# Side-chain changes in a nanobody modelled against a LytR/AlgR response regulator

The starting design was a 119-residue nanobody, modelled against a surface formed mostly by strands on a LytR/AlgR family response regulator transcription factor from *Aquimarina*.

Target sequence: MTQNHIFLKESSSTSKILVHIGNEHIAVDINDIIKCEADGNYSLFTASNKSTYLVSKSLKYYEGLLSKKGFFRANRSTLININQIHSIYKKEAITLSNKERIVVSIRNKPKLIELIKSLS

Starting nanobody: EVQLVESGGGLVQPGRSLTLSCAASGFTDYEDFSGWYRQAPGKQRELVAAITRGGAVYADSVKGRFTISRDNAKNSIYLQMNSLRPEDTALYYCARIDQSGRGSIKKVWGQGTQVTVSS

The two are predicted to dock like this:
Amino acid sequence: MTQNHIFLKESSSTSKILVHIGNEHIAVDINDIIKCEADGNYSLFTASNKSTYLVSKSLKYYEGLLSKKGFFRANRSTLININQIHSIYKKEAITLSNKERIVVSIRNKPKLIELIKSLS
Amino acid sequence: EVQLVESGGGLVQPGRSLTLSCAASGFTDYEDFSGWYRQAPGKQRELVAAITRGGAVYADSVKGRFTISRDNAKNSIYLQMNSLRPEDTALYYCARIDQSGRGSIKKVWGQGTQVTVSS
Repeated sequence: MTQNHIFLKESSSTSKILVHIGNEHIAVDINDIIKCEADGNYSLFTASNKSTYLVSKSLKYYEGLLSKKGFFRANRSTLININQIHSIYKKEAITLSNKERIVVSIRNKPKLIELIKSLS
Repeated sequence: EVQLVESGGGLVQPGRSLTLSCAASGFTDYEDFSGWYRQAPGKQRELVAAITRGGAVYADSVKGRFTISRDNAKNSIYLQMNSLRPEDTALYYCARIDQSGRGSIKKVWGQGTQVTVSS
């Protein structure tokens, strides 16, 4: 039975991830996520409809999962969705679609410069 | 201006129960993130329980003993703590997200209420 393999592969390369909340896995559309923030061993996802999800894996885990899917680590506590960037101020701050301003850490400024080049 | 005020802490014996309350004012969205955190001396602040639109989350150390709830009519968040243990001794903080400000969305913290569990 190899067709299930094909469907899973196509689904996993697109727009949804499963996150663990309470006793459920919830399918969350990546395109709706504005940012993910560290909260100890948890991550707090903020979505475009102001909903939040507190999920039981660290920001480091989600950086590994989501950086291939259009997310950018701005600083030690914040991972942002590139598709939710409204503007970038110089090489130091990102304004998101919810009007929030995220300061990019000095360590991540070279990657911000690469990001700006890739979007231009 | 947003404000959070915790109450209900105290000294209790192991095995007993305690209810913490957190009164909120000034928030524009009372149905999003609400959480309880605790900090024991010499340790980092840790999540105890949270309610988000995605559901309730509990730290493993309190599952089955603690219950978080919310009363939107009273703008209040509660933590029911049953079967208390000495390890639950900590300063307990209420947290919510203030989404009304420009430029930044961040957690707002209360002053904390002390819970001490000892014989």

Numbering is sequential along each chain and follows no antibody scheme. All structures were computer models, and binding effects were predicted from them rather than measured.

Binder Phe33 lay against target Leu44, while binder Leu47 and Val57 covered target Tyr42 and Leu54. Binder Asp32 and Thr52 hydrogen-bonded to the target's own Thr52, and binder Arg53 rested on target Ser51. Target Asp39 formed a hydrogen bond with binder Tyr37 and a salt bridge with binder Lys107. In CDR3, Gln99 and Ile105 met target Lys50 and Glu100, respectively.

## Step 1: S104P

S104P, in CDR3, outperformed the starting design in silico and became the incumbent. Like serine, proline only grazed target Glu100, but binder Thr52 gained packing against target Leu54 and a hydrogen bond to its backbone. Proline restricts backbone motion, so it may have acted indirectly, through loop shape.

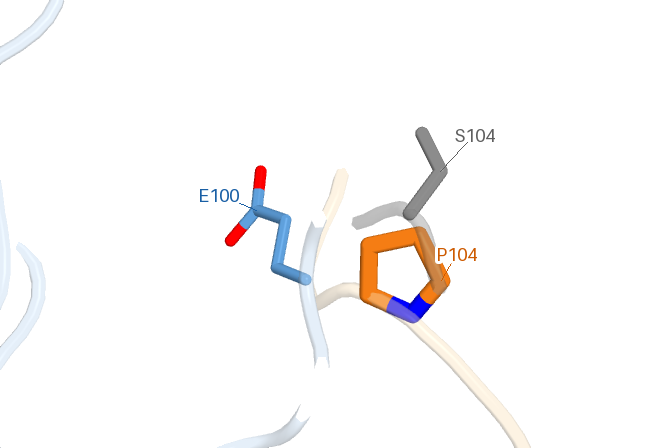
S104P beside target Glu100, with the old side chain gray, the new one orange and the target blue. Only one of the repeated predictions is pictured each time, with dashes for its possible hydrogen bonds; some don't hold up in repeat predictions, and the text doesn't count them.

## Step 2: Y30K and P104L

Y30K in CDR1 and P104L in CDR3 were together predicted to be very harmful. Neither original residue had much contact with the target, yet the variant could not be placed on it reliably. The contacts did not explain this.

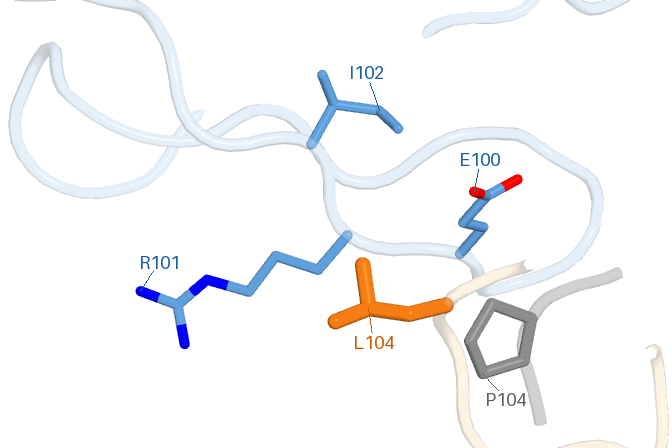
P104L with target Glu100, Arg101 and Ile102.

## Step 3: Y58W and I105Y

With Y58W in CDR2 and I105Y in CDR3, the design was predicted to bind far more weakly. Binder position 58 still only brushed target Tyr42, while position 105 exchanged a backbone hydrogen bond to target Lys35 for packing against target Thr46 and Asn98. CDR2 lost hydrogen bonds to the backbone of target Thr52 and Leu54, a plausible cost that either change could have caused.

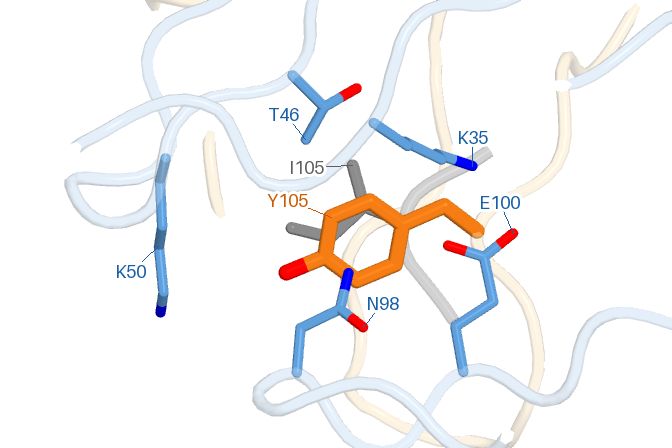
I105Y with target Lys35, Thr46, Asn98 and Glu100.

## Step 4: D32L and T52S

The predicted effect of D32L in CDR1 with T52S in CDR2 was strongly negative. Binder Asp32 had hydrogen-bonded to target Thr52, and binder Thr52 to the backbone of target Leu54; the variant had no dependable binding arrangement. Leucine lacks aspartate's polar group and serine lacks threonine's methyl, so either loss may have mattered.

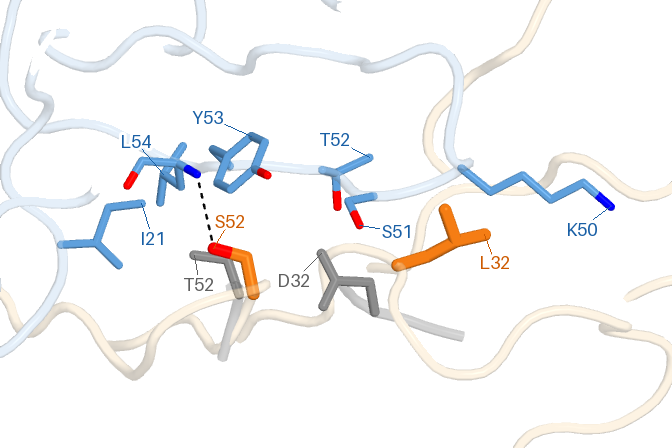
D32L and T52S with the target stretch from Lys50 to Leu54.

## Step 5: D32Y

D32Y alone greatly underperformed the incumbent in silico. Again, no convincing complex emerged. An aromatic ring probably could not substitute for the small carboxylate that had bonded to both the side chain and backbone of target Thr52.

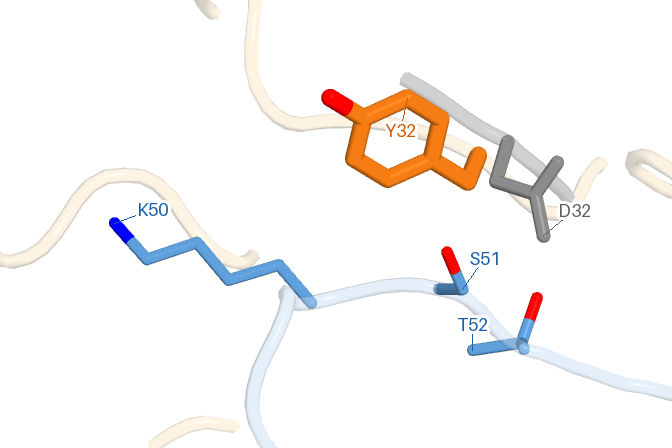
D32Y with target Lys50, Ser51 and Thr52.

## Step 6: Y30S

Y30S, in CDR1, was predicted to be helpful and joined S104P in the incumbent. Neither tyrosine nor serine touched the target consistently, so the contacts left the gain unexplained.

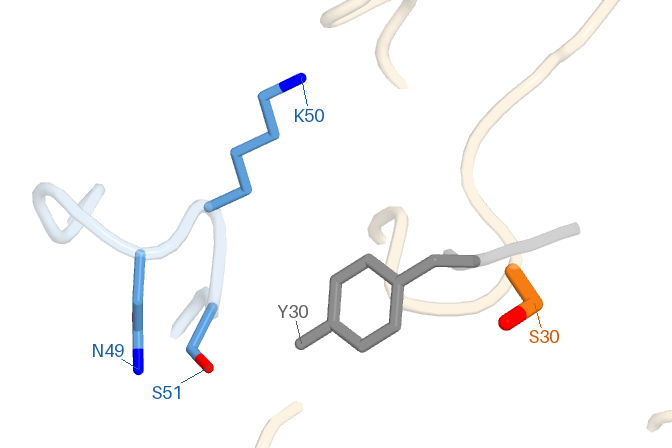
Y30S with target Asn49, Lys50 and Ser51.

## Step 7: Q99V

The CDR3 change Q99V was predicted to weaken binding greatly. Valine still lay against target Lys50 but lost glutamine's hydrogen bonds with it, and binder Thr52 lost its bond to the backbone of target Leu54. Packing alone seemed a poor replacement for an amide that could reach the target backbone.

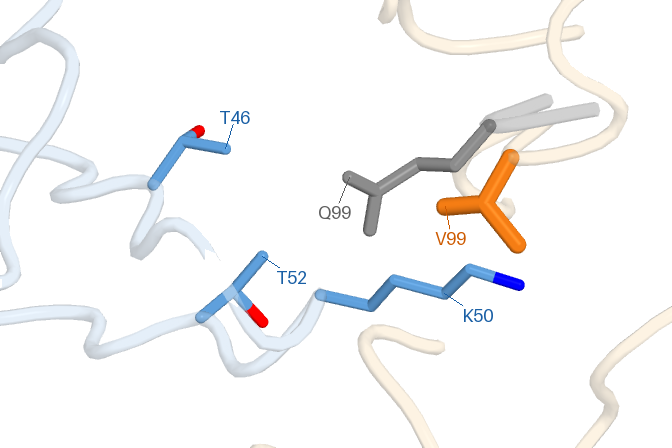
Q99V with target Thr46, Lys50 and Thr52.

## Step 8: I97Y

I97Y, also in CDR3, had a large negative predicted effect. Tyrosine pressed against target Leu44, which isoleucine had only skimmed. However, binder Phe33 left target Thr52, and CDR2 lost packing and hydrogen bonding at target Leu54. The larger ring may have pushed these contacts apart.

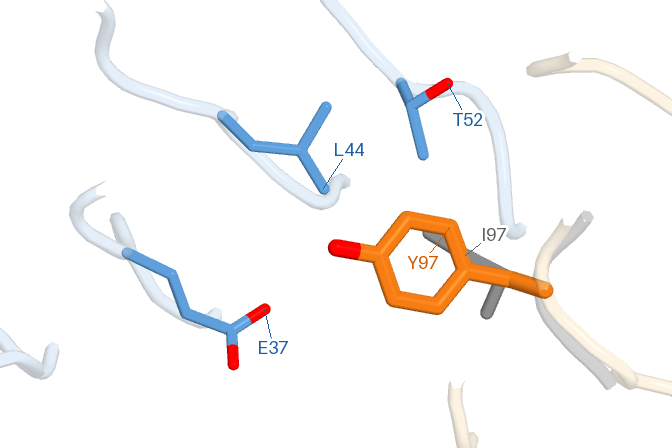
I97Y with target Glu37, Leu44 and Thr52.

## Step 9: A50V

A50V, in CDR2, underperformed by a wide margin in silico. Valine made fuller contact with target Leu54 than alanine had, but binder Thr52 lost its hydrogen bond there. Binder Phe33 and Arg53 also lost packing against target Thr52 and Tyr53, respectively. There appeared to be little room for even modest extra bulk.

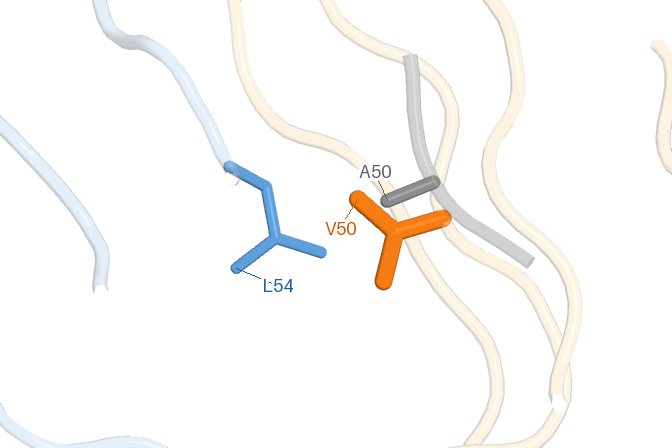
A50V with target Leu54.

## Step 10: R53S and Q99I

The variant combining R53S in CDR2 with Q99I in CDR3 was predicted to bind more weakly. Serine kept arginine's packing and its backbone pairing with target Thr52, and bonded to that backbone in place of target Ser51. Isoleucine, like valine earlier, lost the hydrogen bonds with target Lys50. That parallel suggested a cost at binder position 99, although neither change was isolated.

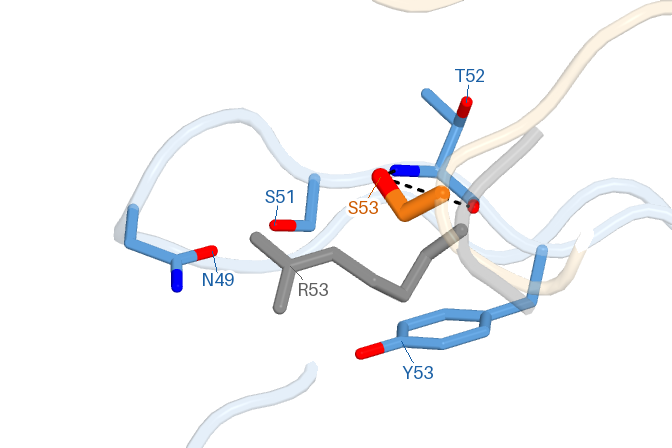
R53S with target Asn49, Ser51, Thr52 and Tyr53.

## Step 11: T52D and R53S

Pairing T52D with R53S in CDR2 was predicted to be severely harmful. The original residues had held the target strand from Ser51 to Leu54, whereas the variant's placement was uncertain. A carboxylate may be poorly tolerated against target Tyr53 and Leu54, though the loss of arginine could have contributed.

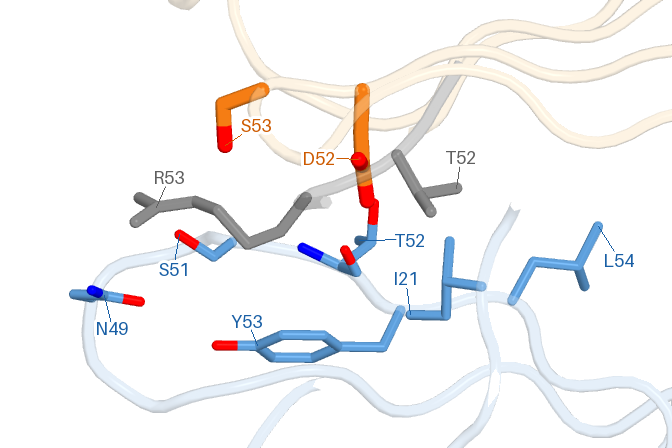
T52D and R53S laid onto the earlier design's pose, with target Ile21 and Ser51 to Leu54.

## Step 12: P104S and I105F

With P104S and I105F in CDR3, the design was predicted to bind more tightly and became the incumbent, retaining Y30S. Binder position 104, now serine again, made no lasting contact before or after. Phenylalanine gave up isoleucine's backbone hydrogen bond to target Lys35 but extended its packing from target Asn98 to Lys99 and Glu100. A flat ring may suit the carbon portions of these polar residues, although I105F was not tested alone.

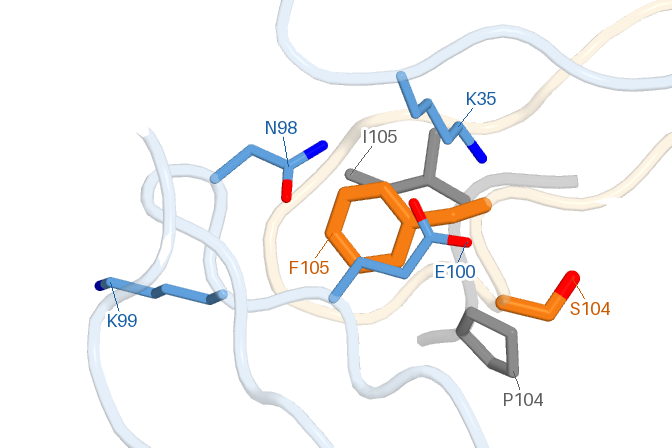
P104S and I105F with target Lys35, Asn98, Lys99 and Glu100.

## Step 13: F105H

F105H was predicted to be harmless but no improvement, so phenylalanine stayed. Histidine lost packing against target Lys99 while keeping Asn98 and Glu100, and gained hydrogen bonds to target Lys35 and the Asn98 backbone. These polar contacts may have offset the reduced packing.

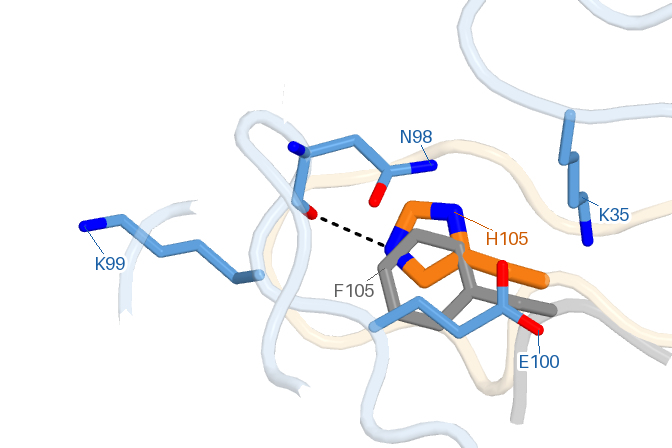
F105H with target Lys35, Asn98, Lys99 and Glu100.

## Step 14: Q99D

Q99D heavily underperformed the incumbent in silico. Aspartate scarcely reached target Lys50, losing glutamine's packing and its hydrogen bond to the backbone. Polarity alone thus seemed insufficient: aspartate is shorter, charged and lacks the amide's hydrogen-bond donor.

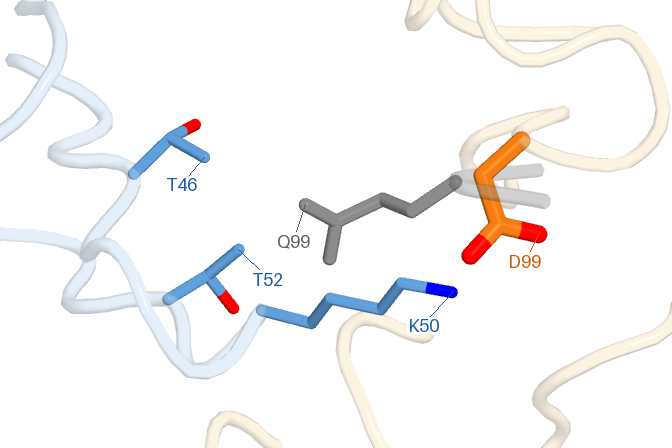
Q99D with target Thr46, Lys50 and Thr52.

## Step 15: D29F

For D29F, in CDR1, the predicted effect was strongly negative. Aspartate had lightly touched target Lys50, whereas phenylalanine found no consistent partner. Some contacts formed elsewhere, but binder Phe33 came away from target Leu44 and Thr52. The change may have reshaped the loop or removed a useful attraction to the lysine.

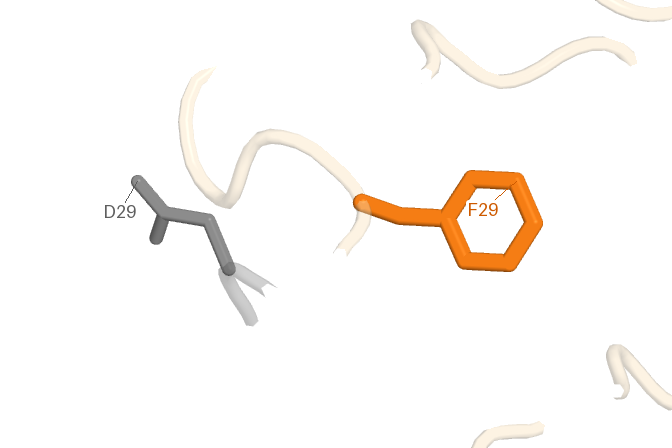
D29F, with the old binder laid onto the new pose and no target residue near enough to draw.

## Step 16: G54Y

G54Y, in CDR2, was predicted to make binding much weaker. Tyrosine settled against target Ile21, Ile26 and Tyr53, which glycine had only approached, and hydrogen-bonded to Tyr53. Meanwhile, binder Thr52 lost packing against target Tyr53 and Leu54, and binder Arg53 lost its backbone pairing. The ring apparently gained its contacts by displacing its neighbours.

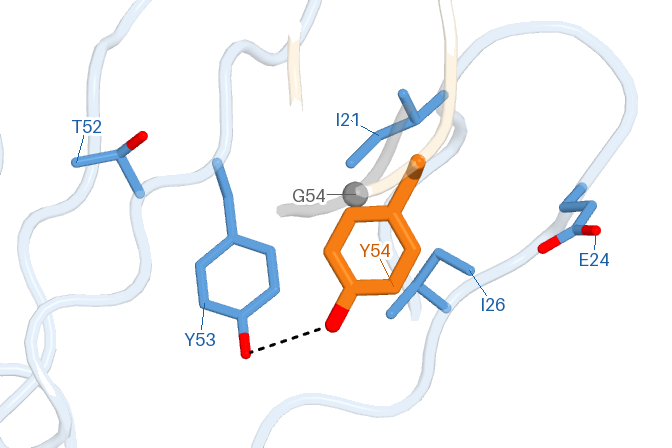
G54Y with target Ile21, Ile26, Thr52 and Tyr53.

## Step 17: D29W

D29W underperformed in silico. Tryptophan gave up the light contact with target Lys50 and found no stable replacement, while binder Thr52 and Phe105 lost packing against target Thr52 and Glu100, respectively. As with phenylalanine, an aromatic ring seemed less suitable here than a small acid.

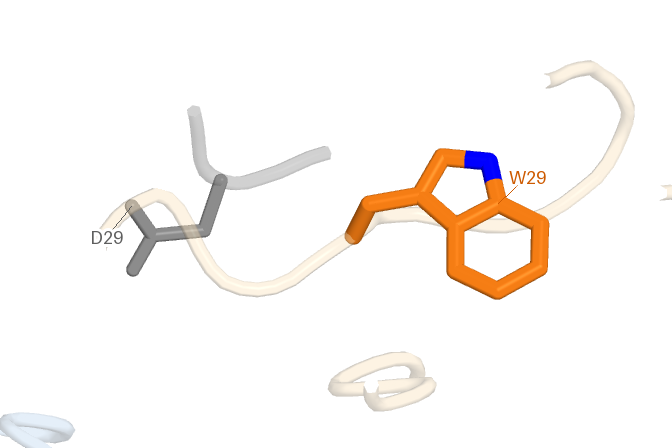
D29W, with the old binder laid onto the new pose and no target residue within drawing range.

## Step 18: D32N and F105Y

D32N in CDR1 with F105Y in CDR3 was predicted to be harmful. Binder Asp32 by now made only marginal contact, as did the asparagine replacing it. Tyrosine kept target Asn98 and Glu100 but lost Lys99, without the hydrogen bonds histidine had gained. This may have contributed, but the changes were not tested separately.

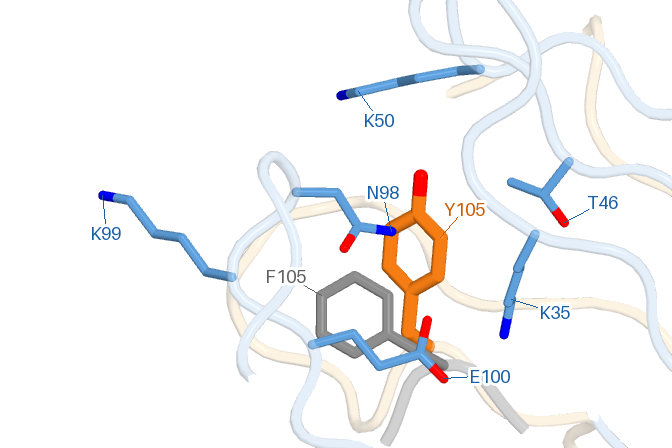
F105Y with target Lys35, Asn98, Lys99 and Glu100.

## The final design and the target's preferences

The best design was the incumbent from step 12, which far outperformed the start in silico. Because position 104 had reverted to serine, it differed only by Y30S and I105F.

Final nanobody: EVQLVESGGGLVQPGRSLTLSCAASGFTDSEDFSGWYRQAPGKQRELVAAITRGGAVYADSVKGRFTISRDNAKNSIYLQMNSLRPEDTALYYCARIDQSGRGSFKKVWGQGTQVTVSS

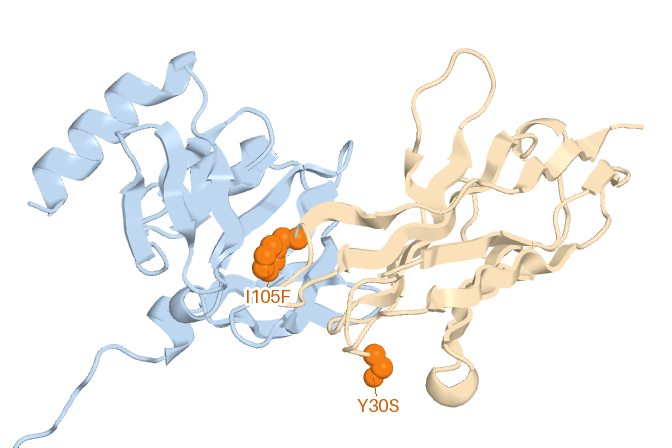
The final complex, with the target pale blue, the binder pale orange and the side chains from Y30S and I105F as orange spheres.

The predictions favored a binder that lay closely along the target strand from Lys50 to Leu54. Binder Thr52 supplied a compact, uncharged side chain, Arg53 paired through its backbone, and Gln99 offered a long, neutral amide to the backbone of target Lys50. Hydrophobic binder Phe33, Leu47 and Val57 covered target Leu44, Tyr42 and Leu54, while binder Tyr37 and Lys107 gave target Asp39 a hydrogen-bond donor and a positive charge; these five positions were never varied.

At binder position 105, the predictions favored a ring against target Asn98 to Glu100, with phenylalanine and histidine about equal. In CDR1 they favored serine at 30 and keeping aspartate at 29 and 32, despite little direct contact in the final model. They disfavored hydrophobic or short acidic replacements for binder Gln99, aromatic rings at 29 and 32, and added bulk at 50, 54 and 97, where new local contacts came with losses along the target strand.